Substitutions in a nanobody against a Bacillales replication-relaxation protein

The surface that the starting nanobody covered on the target, a replication-relaxation protein from Bacillales, combined exposed strands, a patch of aromatic and aliphatic side chains, and loops rich in charged and polar residues. The binder met it mainly through CDR2, with CDR1 and CDR3 alongside.

Target sequence: MRSKISRMERQEQILLSLERFNFLTRSHIQRLHRLGGDRNAQKVLRQMEAYLHSFREGYDTVYYLNKSGREMIGAKKQVKRTLQTTHNLMRVDFFFHMGCPPHWFNERKVEIGGKVCVIPDALFFKDKQYNFLEVDNRQTMAENKAKVHKYRKMFESGVFQNDKNFGYFPTLHIVTVNKSRMKRFREICDGLPFQVYLIDEIK

Starting nanobody: EVQLVESGGGLVQAGGSLRLFCAASGFDLSKYEMAWLRQAPGKRREWVALIIGRVVLDYADSVKDRFTISRDNAKNTVSLQMNSLKPEDTAIYFCARLDPFNKILWGQGTQVTVSS

Predicted starting complex, target first:
Amino acid sequence: MRSKISRMERQEQILLSLERFNFLTRSHIQRLHRLGGDRNAQKVLRQMEAYLHSFREGYDTVYYLNKSGREMIGAKKQVKRTLQTTHNLMRVDFFFHMGCPPHWFNERKVEIGGKVCVIPDALFFKDKQYNFLEVDNRQTMAENKAKVHKYRKMFESGVFQNDKNFGYFPTLHIVTVNKSRMKRFREICDGLPFQVYLIDEIK
Amino acid sequence: EVQLVESGGGLVQAGGSLRLFCAASGFDLSKYEMAWLRQAPGKRREWVALIIGRVVLDYADSVKDRFTISRDNAKNTVSLQMNSLKPEDTAIYFCARLDPFNKILWGQGTQVTVSS
């Protein structure tokens, strides 16, 4: 049984990954769930169409849960196709770029002393340390600067650097859309442990 | 022996409060990611709260602003303060030691029952 996952178990796993990431392309689902070749991935998703909304983006199809899909797994959050779709897909592309780390937390509140300090797009464990992710698609640079300022306040507090479980400040990974923004992020993040990526180079 | 032992469960009326404790023995819990999870009858075990060092990284949406995870490194304990309890909070609550590379260490659980 464990060497051959039932159709229902596979469908549930796919629905749960869509709840986790909001949007996934066929290519994402195929890779994440090891669905073999394109024909088998298309077959699996066709068998699940009663649970999914879909739309085309370039040469790929983007999926997200419909009402039936949410009910199947007890999910409450309704996801709609919005301007945030691209932001979510960029996060998934970065997740793959990092090698699909098993300890990856989307949009979890980081609280210190009972106060929420940041809500990173992801917190993840890779290369024996925790890391923060921020995805920038359409935010103003003023908004991005304010967000980085929150990370800078945490860095300056020393709470991570002085904690036995850390001993370092988690690296701030930033994914953005063009070289002009990348240059601005390098200026804004100066003095923090950070890395900046172009989405077109990590897809 | 390496183990986690939960305590503080019981019967409480809706709107009331309980504080759960998790005592670690055989290891220094301050070096580990610690969590509370719960399992209601007939349901899957779900995450409630997660703490690493002095940083709380996760609360389930259903318990946000009502539950508080904390740790006492001197006593080698993790606690869960549960306020404004609801009947849907009825579950067995488990303490867990997490490690990204190793098997999760579970406590035996403590029953929390919230009457309407």

Residues are numbered sequentially along each chain, not by an antibody scheme. All structures and binding outcomes here were computed, and none was measured. The starting nanobody served as the first working design, against which mutants were compared.

1. I52M+D58E+D99S+F101L was predicted to impair binding greatly. In the binder, Ile52 had rested against target Tyr130, Asn165 and Phe166, Asp58 had formed a salt bridge with target Arg108, and Phe101 had touched target Phe125. The mutant had no reliable bound structure, so no single substitution could be blamed.

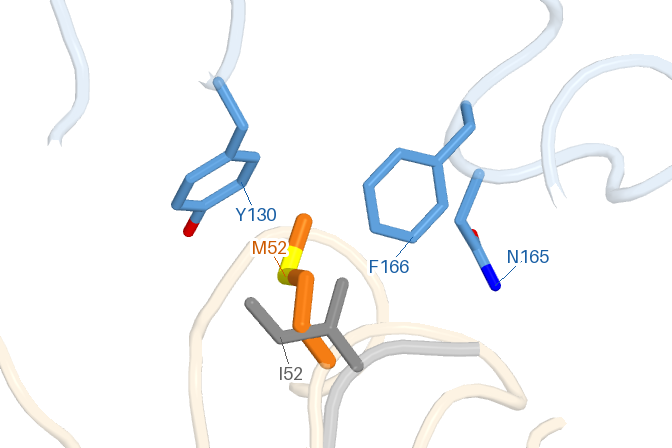
I52M near target Tyr130, Asn165 and Phe166, with the old side chain gray, the new one orange and target residues blue. These views use one predicted model apiece and draw its polar contacts as dashes; the text follows the consensus of the predictions, so the two can differ.

2. Y32N+V56I+P100A gave a large predicted loss. Binder Val56 had shared a backbone hydrogen bond with target Glu111, and binder Pro100 had lain against target His103 and Phe125. Extra bulk at 56 or a smaller side chain at 100 may have spoiled the fit, but the mutant's placement was uncertain.

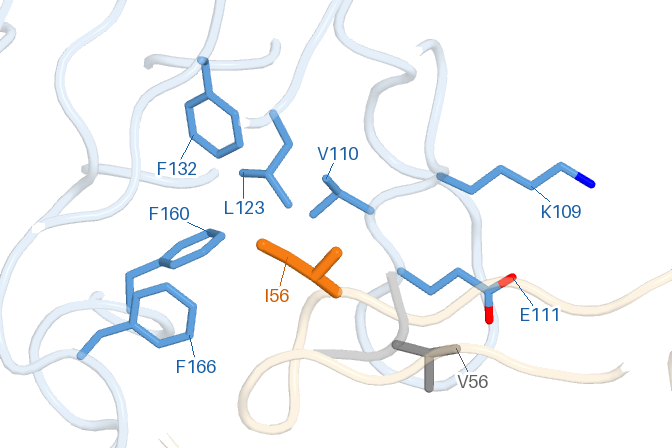
V56I near target Val110, Glu111 and Leu123.

3. K31Q+G53R+V55F was predicted to impair binding severely. Binder Gly53 had sat beside target Asp163 and Asn165, and binder Val55 against target Ile112 and Phe160. Two much larger side chains may have crowded this corner, although no dependable model showed it.

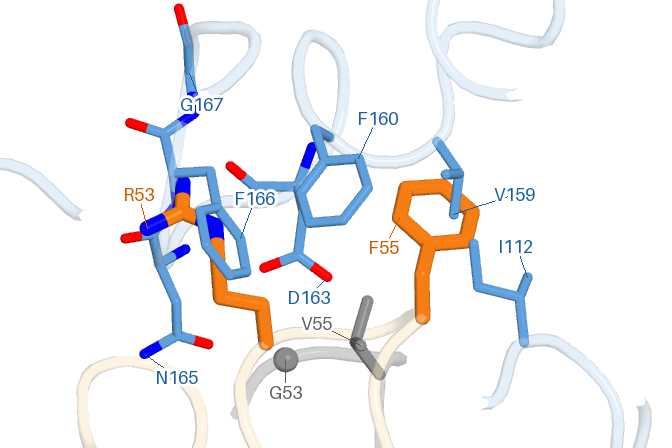
V55F+G53R overlaid on the earlier pose, near target Ile112, Phe160 and Asp163.

4. For E33V+G53A+R54S+P100M, the predicted loss was large. Valine could not keep binder Glu33's hydrogen bond to target Tyr130, nor serine the salt bridge from binder Arg54 to target Asp163. Without a credible complex, the cost of each change remained unknown.

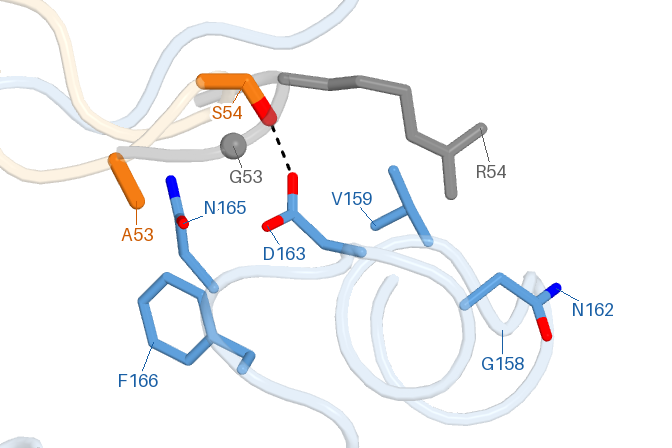
R54S+G53A near target Val159, Asp163 and Asn165.

5. K31Q+L50Y+V56K brought a steep predicted loss. Binder Leu50 had made no lasting contact, while binder Lys31 and Val56 had bonded through backbone to target Asn165 and Glu111. Lysine at 56 may have been ill suited beside target Leu123 and Lys109, but the mutant could not be placed reliably.

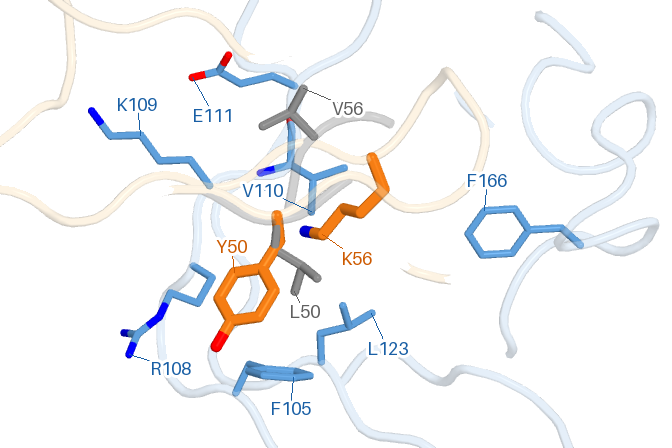
V56K+L50Y overlaid on the earlier pose, near target Arg108, Lys109 and Leu123.

6. L50Y+R54N+Y59R was predicted to improve binding and became the working design. Binder Tyr50 reached target Phe105 and Arg108, both natural partners for an aromatic ring, and binder Arg59 turned simple contact with target Glu111 into a salt bridge. Binder Asn54 kept the backbone hydrogen bond to target Asp163 but lost arginine's salt bridge and its bond to target Val159. The new contacts plausibly outweighed those losses.

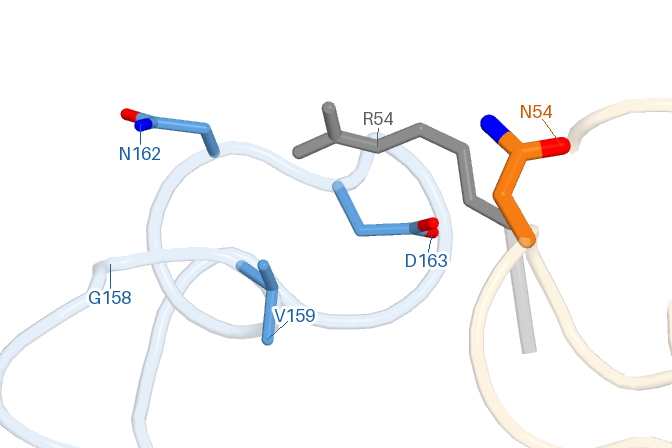
R54N near target Val159, Asn162 and Asp163.

7. K31Q+I52Q+L57F+F101L was predicted to impair binding sharply. Glutamine put a polar amide where binder Ile52 had met the rings of target Tyr130 and Phe166, and phenylalanine enlarged binder Leu57 next to target Glu111. Either might have hurt, but no trustworthy structure emerged.

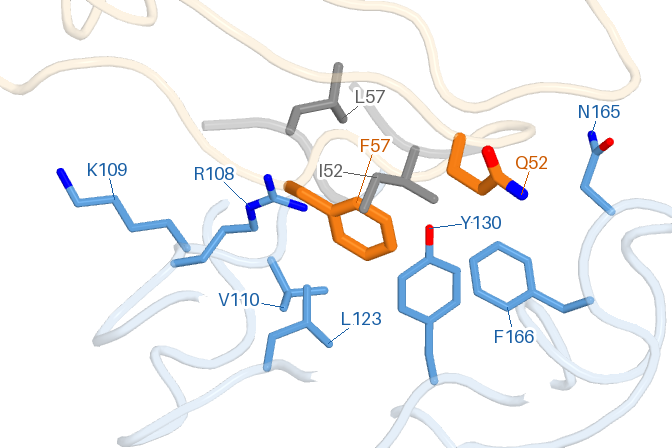
L57F+I52Q near target Leu123, Tyr130 and Phe166.

8. I52L+V55P+V56I produced a large predicted loss. In the working design, binder Val55 made the backbone hydrogen bond with target Glu111 and nestled against target Val159, Phe160 and Phe166. Proline lacks an amide hydrogen and restricts the backbone, making it a reasonable suspect, though the binding mode was unresolved.

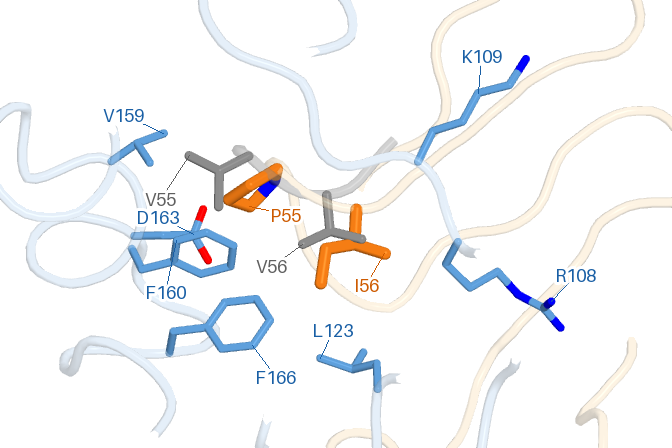
V55P+V56I near target Val159, Phe160 and Phe166.

9. With G53K+P100G+F101M, binding was predicted to be greatly impaired. The mutant, which found no convincing position, removed both CDR3 rings that had touched target Phe125. It also put a long side chain at binder position 53, where there may have been little room.

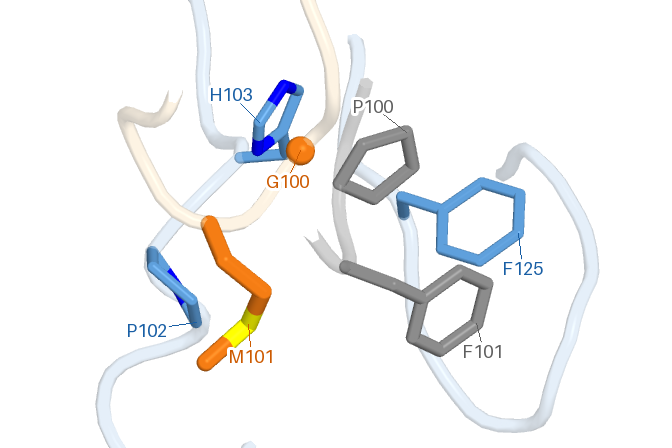
F101M+P100G overlaid on the earlier pose, near target His103 and Phe125.

10. A large predicted loss followed S30G+Y50S+G53L. Serine was too small to reproduce binder Tyr50's contact with target Phe105 and Arg108, and leucine added bulk beside target Asp163 and Asn165. Both explanations were inferences, since the complex could not be modelled with confidence.

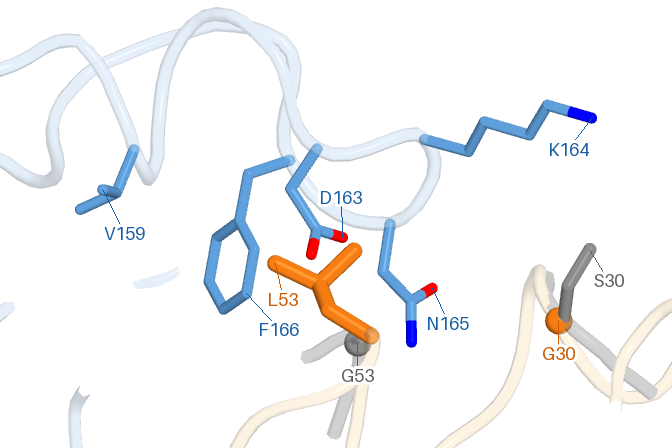
G53L+S30G overlaid on the earlier pose, near target Asp163, Lys164 and Asn165.

11. Y50D+G53D+L57M was predicted to impair binding heavily and gave no reliable complex. Aspartate at binder position 50 offered a charge to target Arg108 but gave up the ring, while aspartate at 53 risked repelling target Asp163. Every replacement of Gly53 so far had accompanied a large loss, suggesting that the loop needed glycine's size or flexibility.

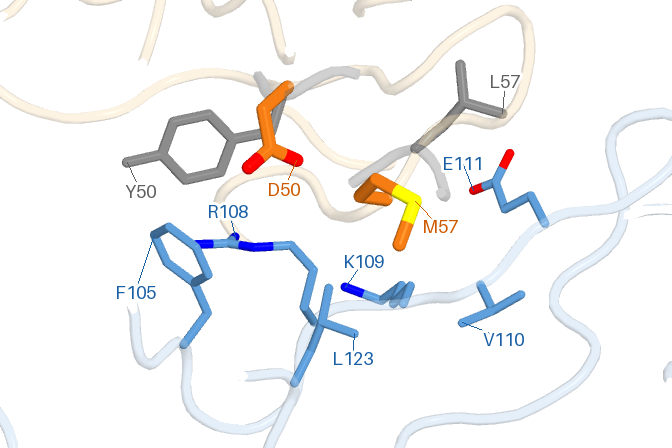
L57M+Y50D overlaid on the earlier pose, near target Phe105, Arg108 and Glu111.

12. I52L+L98I gave a predicted gain and was carried forward. Binder Leu52 met the same target Tyr130, Asn165 and Phe166 as before, and binder position 98 still only grazed target His103. New backbone hydrogen bonds joined binder Leu57 to target Arg108 and binder Asp58 to target Lys109, so CDR2 may have settled better along the target. The result also suggested that I52L alone had not caused the loss in mutant 8.

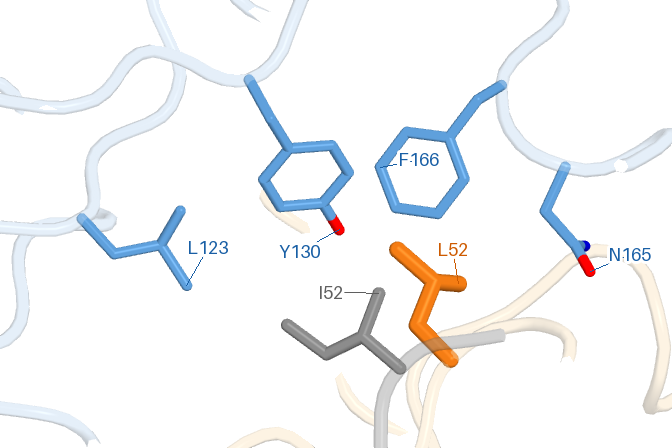
I52L near target Tyr130, Asn165 and Phe166.

13. S30W+D58Y+I98N was predicted to impair binding markedly. Binder Asp58 had touched target Arg108 and held target Lys109 through hydrogen bonds and a salt bridge. Tyrosine removed that charge, and tryptophan added bulk where binder Ser30 had bonded to target Asn165. No dependable structure separated these effects.

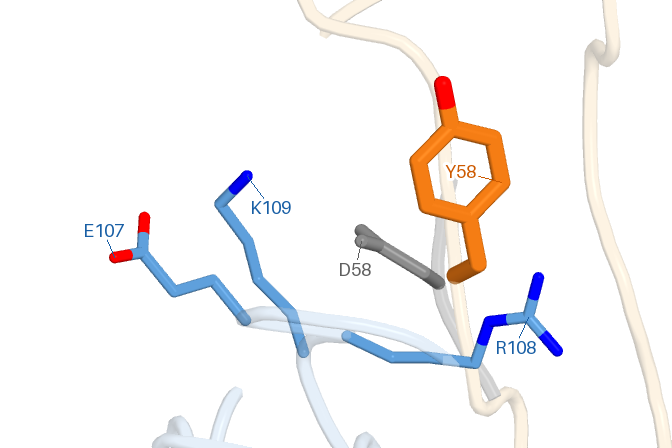
D58Y overlaid on the earlier pose, near target Glu107, Arg108 and Lys109.

14. The outcome for K31G+Y50I+L52V+N102F was a large predicted loss. Isoleucine could not supply binder Tyr50's hydrogen bond to target Arg108, and valine shortened binder Leu52's reach toward target Tyr130 and Phe166. Both may have loosened the interface, though the mutant's position was uncertain.

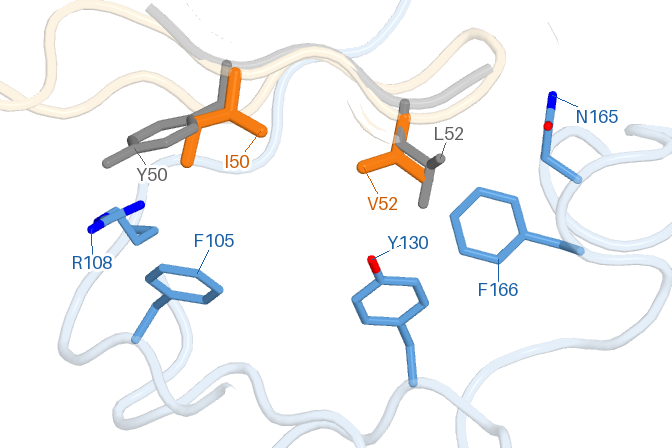
L52V+Y50I near target Arg108, Tyr130 and Phe166.

15. Y32R+L57F+D99E+P100E was predicted to impair binding greatly. Binder Phe57 extended leucine's contacts to target Tyr130 and Phe166, but binder Glu100 lost proline's contact with target His103. The salt bridge from binder Asp58 to target Lys109 disappeared, as did hydrogen bonds from binder Gly53 and Arg44 to target Asn165 and Ile73. Extra contact at one position apparently did not repay losses elsewhere.

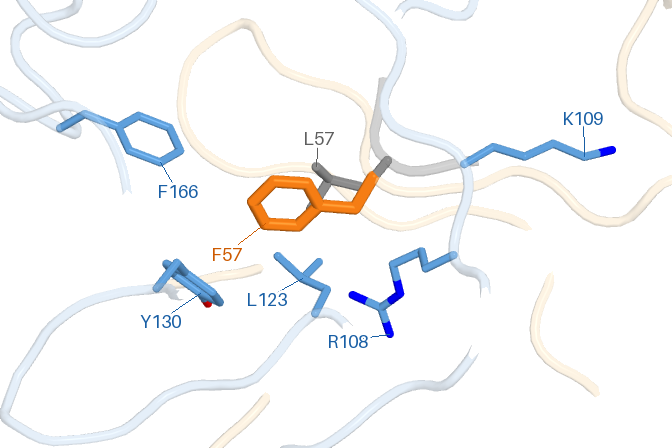
L57F near target Leu123, Tyr130 and Phe166.

16. K31S+L57I+P100V+F101E was predicted to improve binding and became the working design. Binder Ile57 shifted from target Arg108 and Leu123 to Glu111, and the backbone bond with Glu111 passed from binder Val56 to Val55. Binder Ser30 gained a hydrogen bond to target Lys164. Binder Val100 still touched target Phe125 while Glu101 left it, so the ring at 101 seemed dispensable. These mixed changes did not reveal which substitution helped.

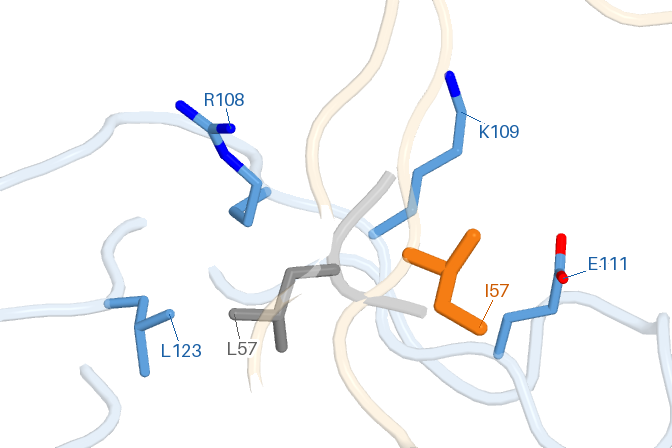
L57I near target Arg108, Glu111 and Leu123.

17. Y32F+V56A led to a predicted loss, and the working design was kept. Binder position 32 only brushed target Asn165 with either ring. Binder Val56 had pressed against target Leu123, which alanine scarcely reached. That lost packing was a plausible cause, despite new contacts from binder Ser31 to target Asn165 and binder Val55 to target Ile112.

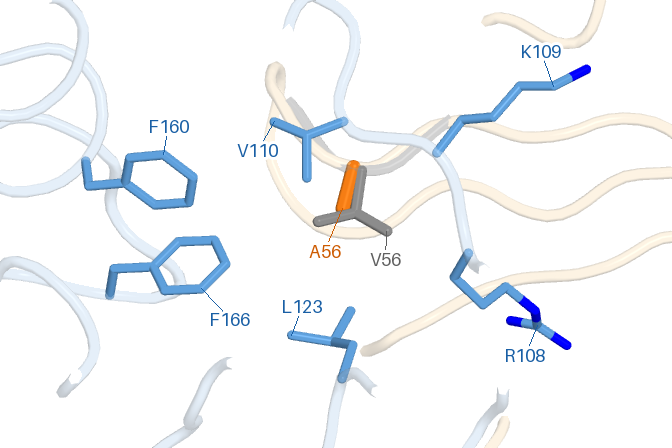
V56A near target Lys109, Val110 and Leu123.

The best design overall was mutant 16, with a confidently modelled interface and a large predicted gain over the start. It carried K31S+L50Y+I52L+R54N+L57I+Y59R+L98I+P100V+F101E.

Final sequence: EVQLVESGGGLVQAGGSLRLFCAASGFDLSSYEMAWLRQAPGKRREWVAYILGNVVIDRADSVKDRFTISRDNAKNTVSLQMNSLKPEDTAIYFCARIDVENKILWGQGTQVTVSS

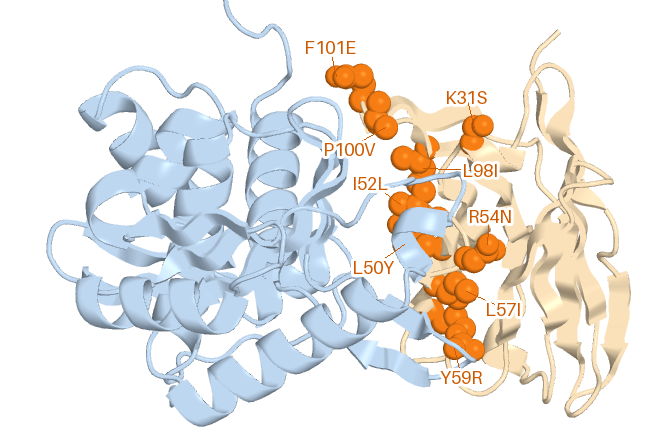
The final complex, with the target pale blue, the binder pale orange and side chains that differ from the start as orange spheres.

The predictions favored a binder whose CDR2 carried the interface, bonding to the target backbone around Lys109 and Glu111. Medium aliphatic side chains suited the nonpolar surface: binder Leu52 against target Tyr130 and Phe166, Val55 against Val159, Phe160 and Phe166, Val56 against Leu123, and Val100 against Phe125. Binder Tyr50 supplied a ring for target Arg108, and Gly53 and Asn54 made backbone bonds to target Asn165 and Asp163.

Complementary charges surrounded this core, with binder Asp58 and Asp61 facing target Lys109, Arg59 facing Glu111, and Asp28 facing Lys164. In the framework, binder Arg44 and Glu46 paired with target Glu19 and Lys76.

The predictions disfavored mutants that replaced binder Gly53, Val55, Val56 or Asp58, removed the Tyr50 ring, put methionine, glutamine or valine at 52, or put phenylalanine at 57. Because every mutant combined substitutions, these preferences remained inferences about individual positions.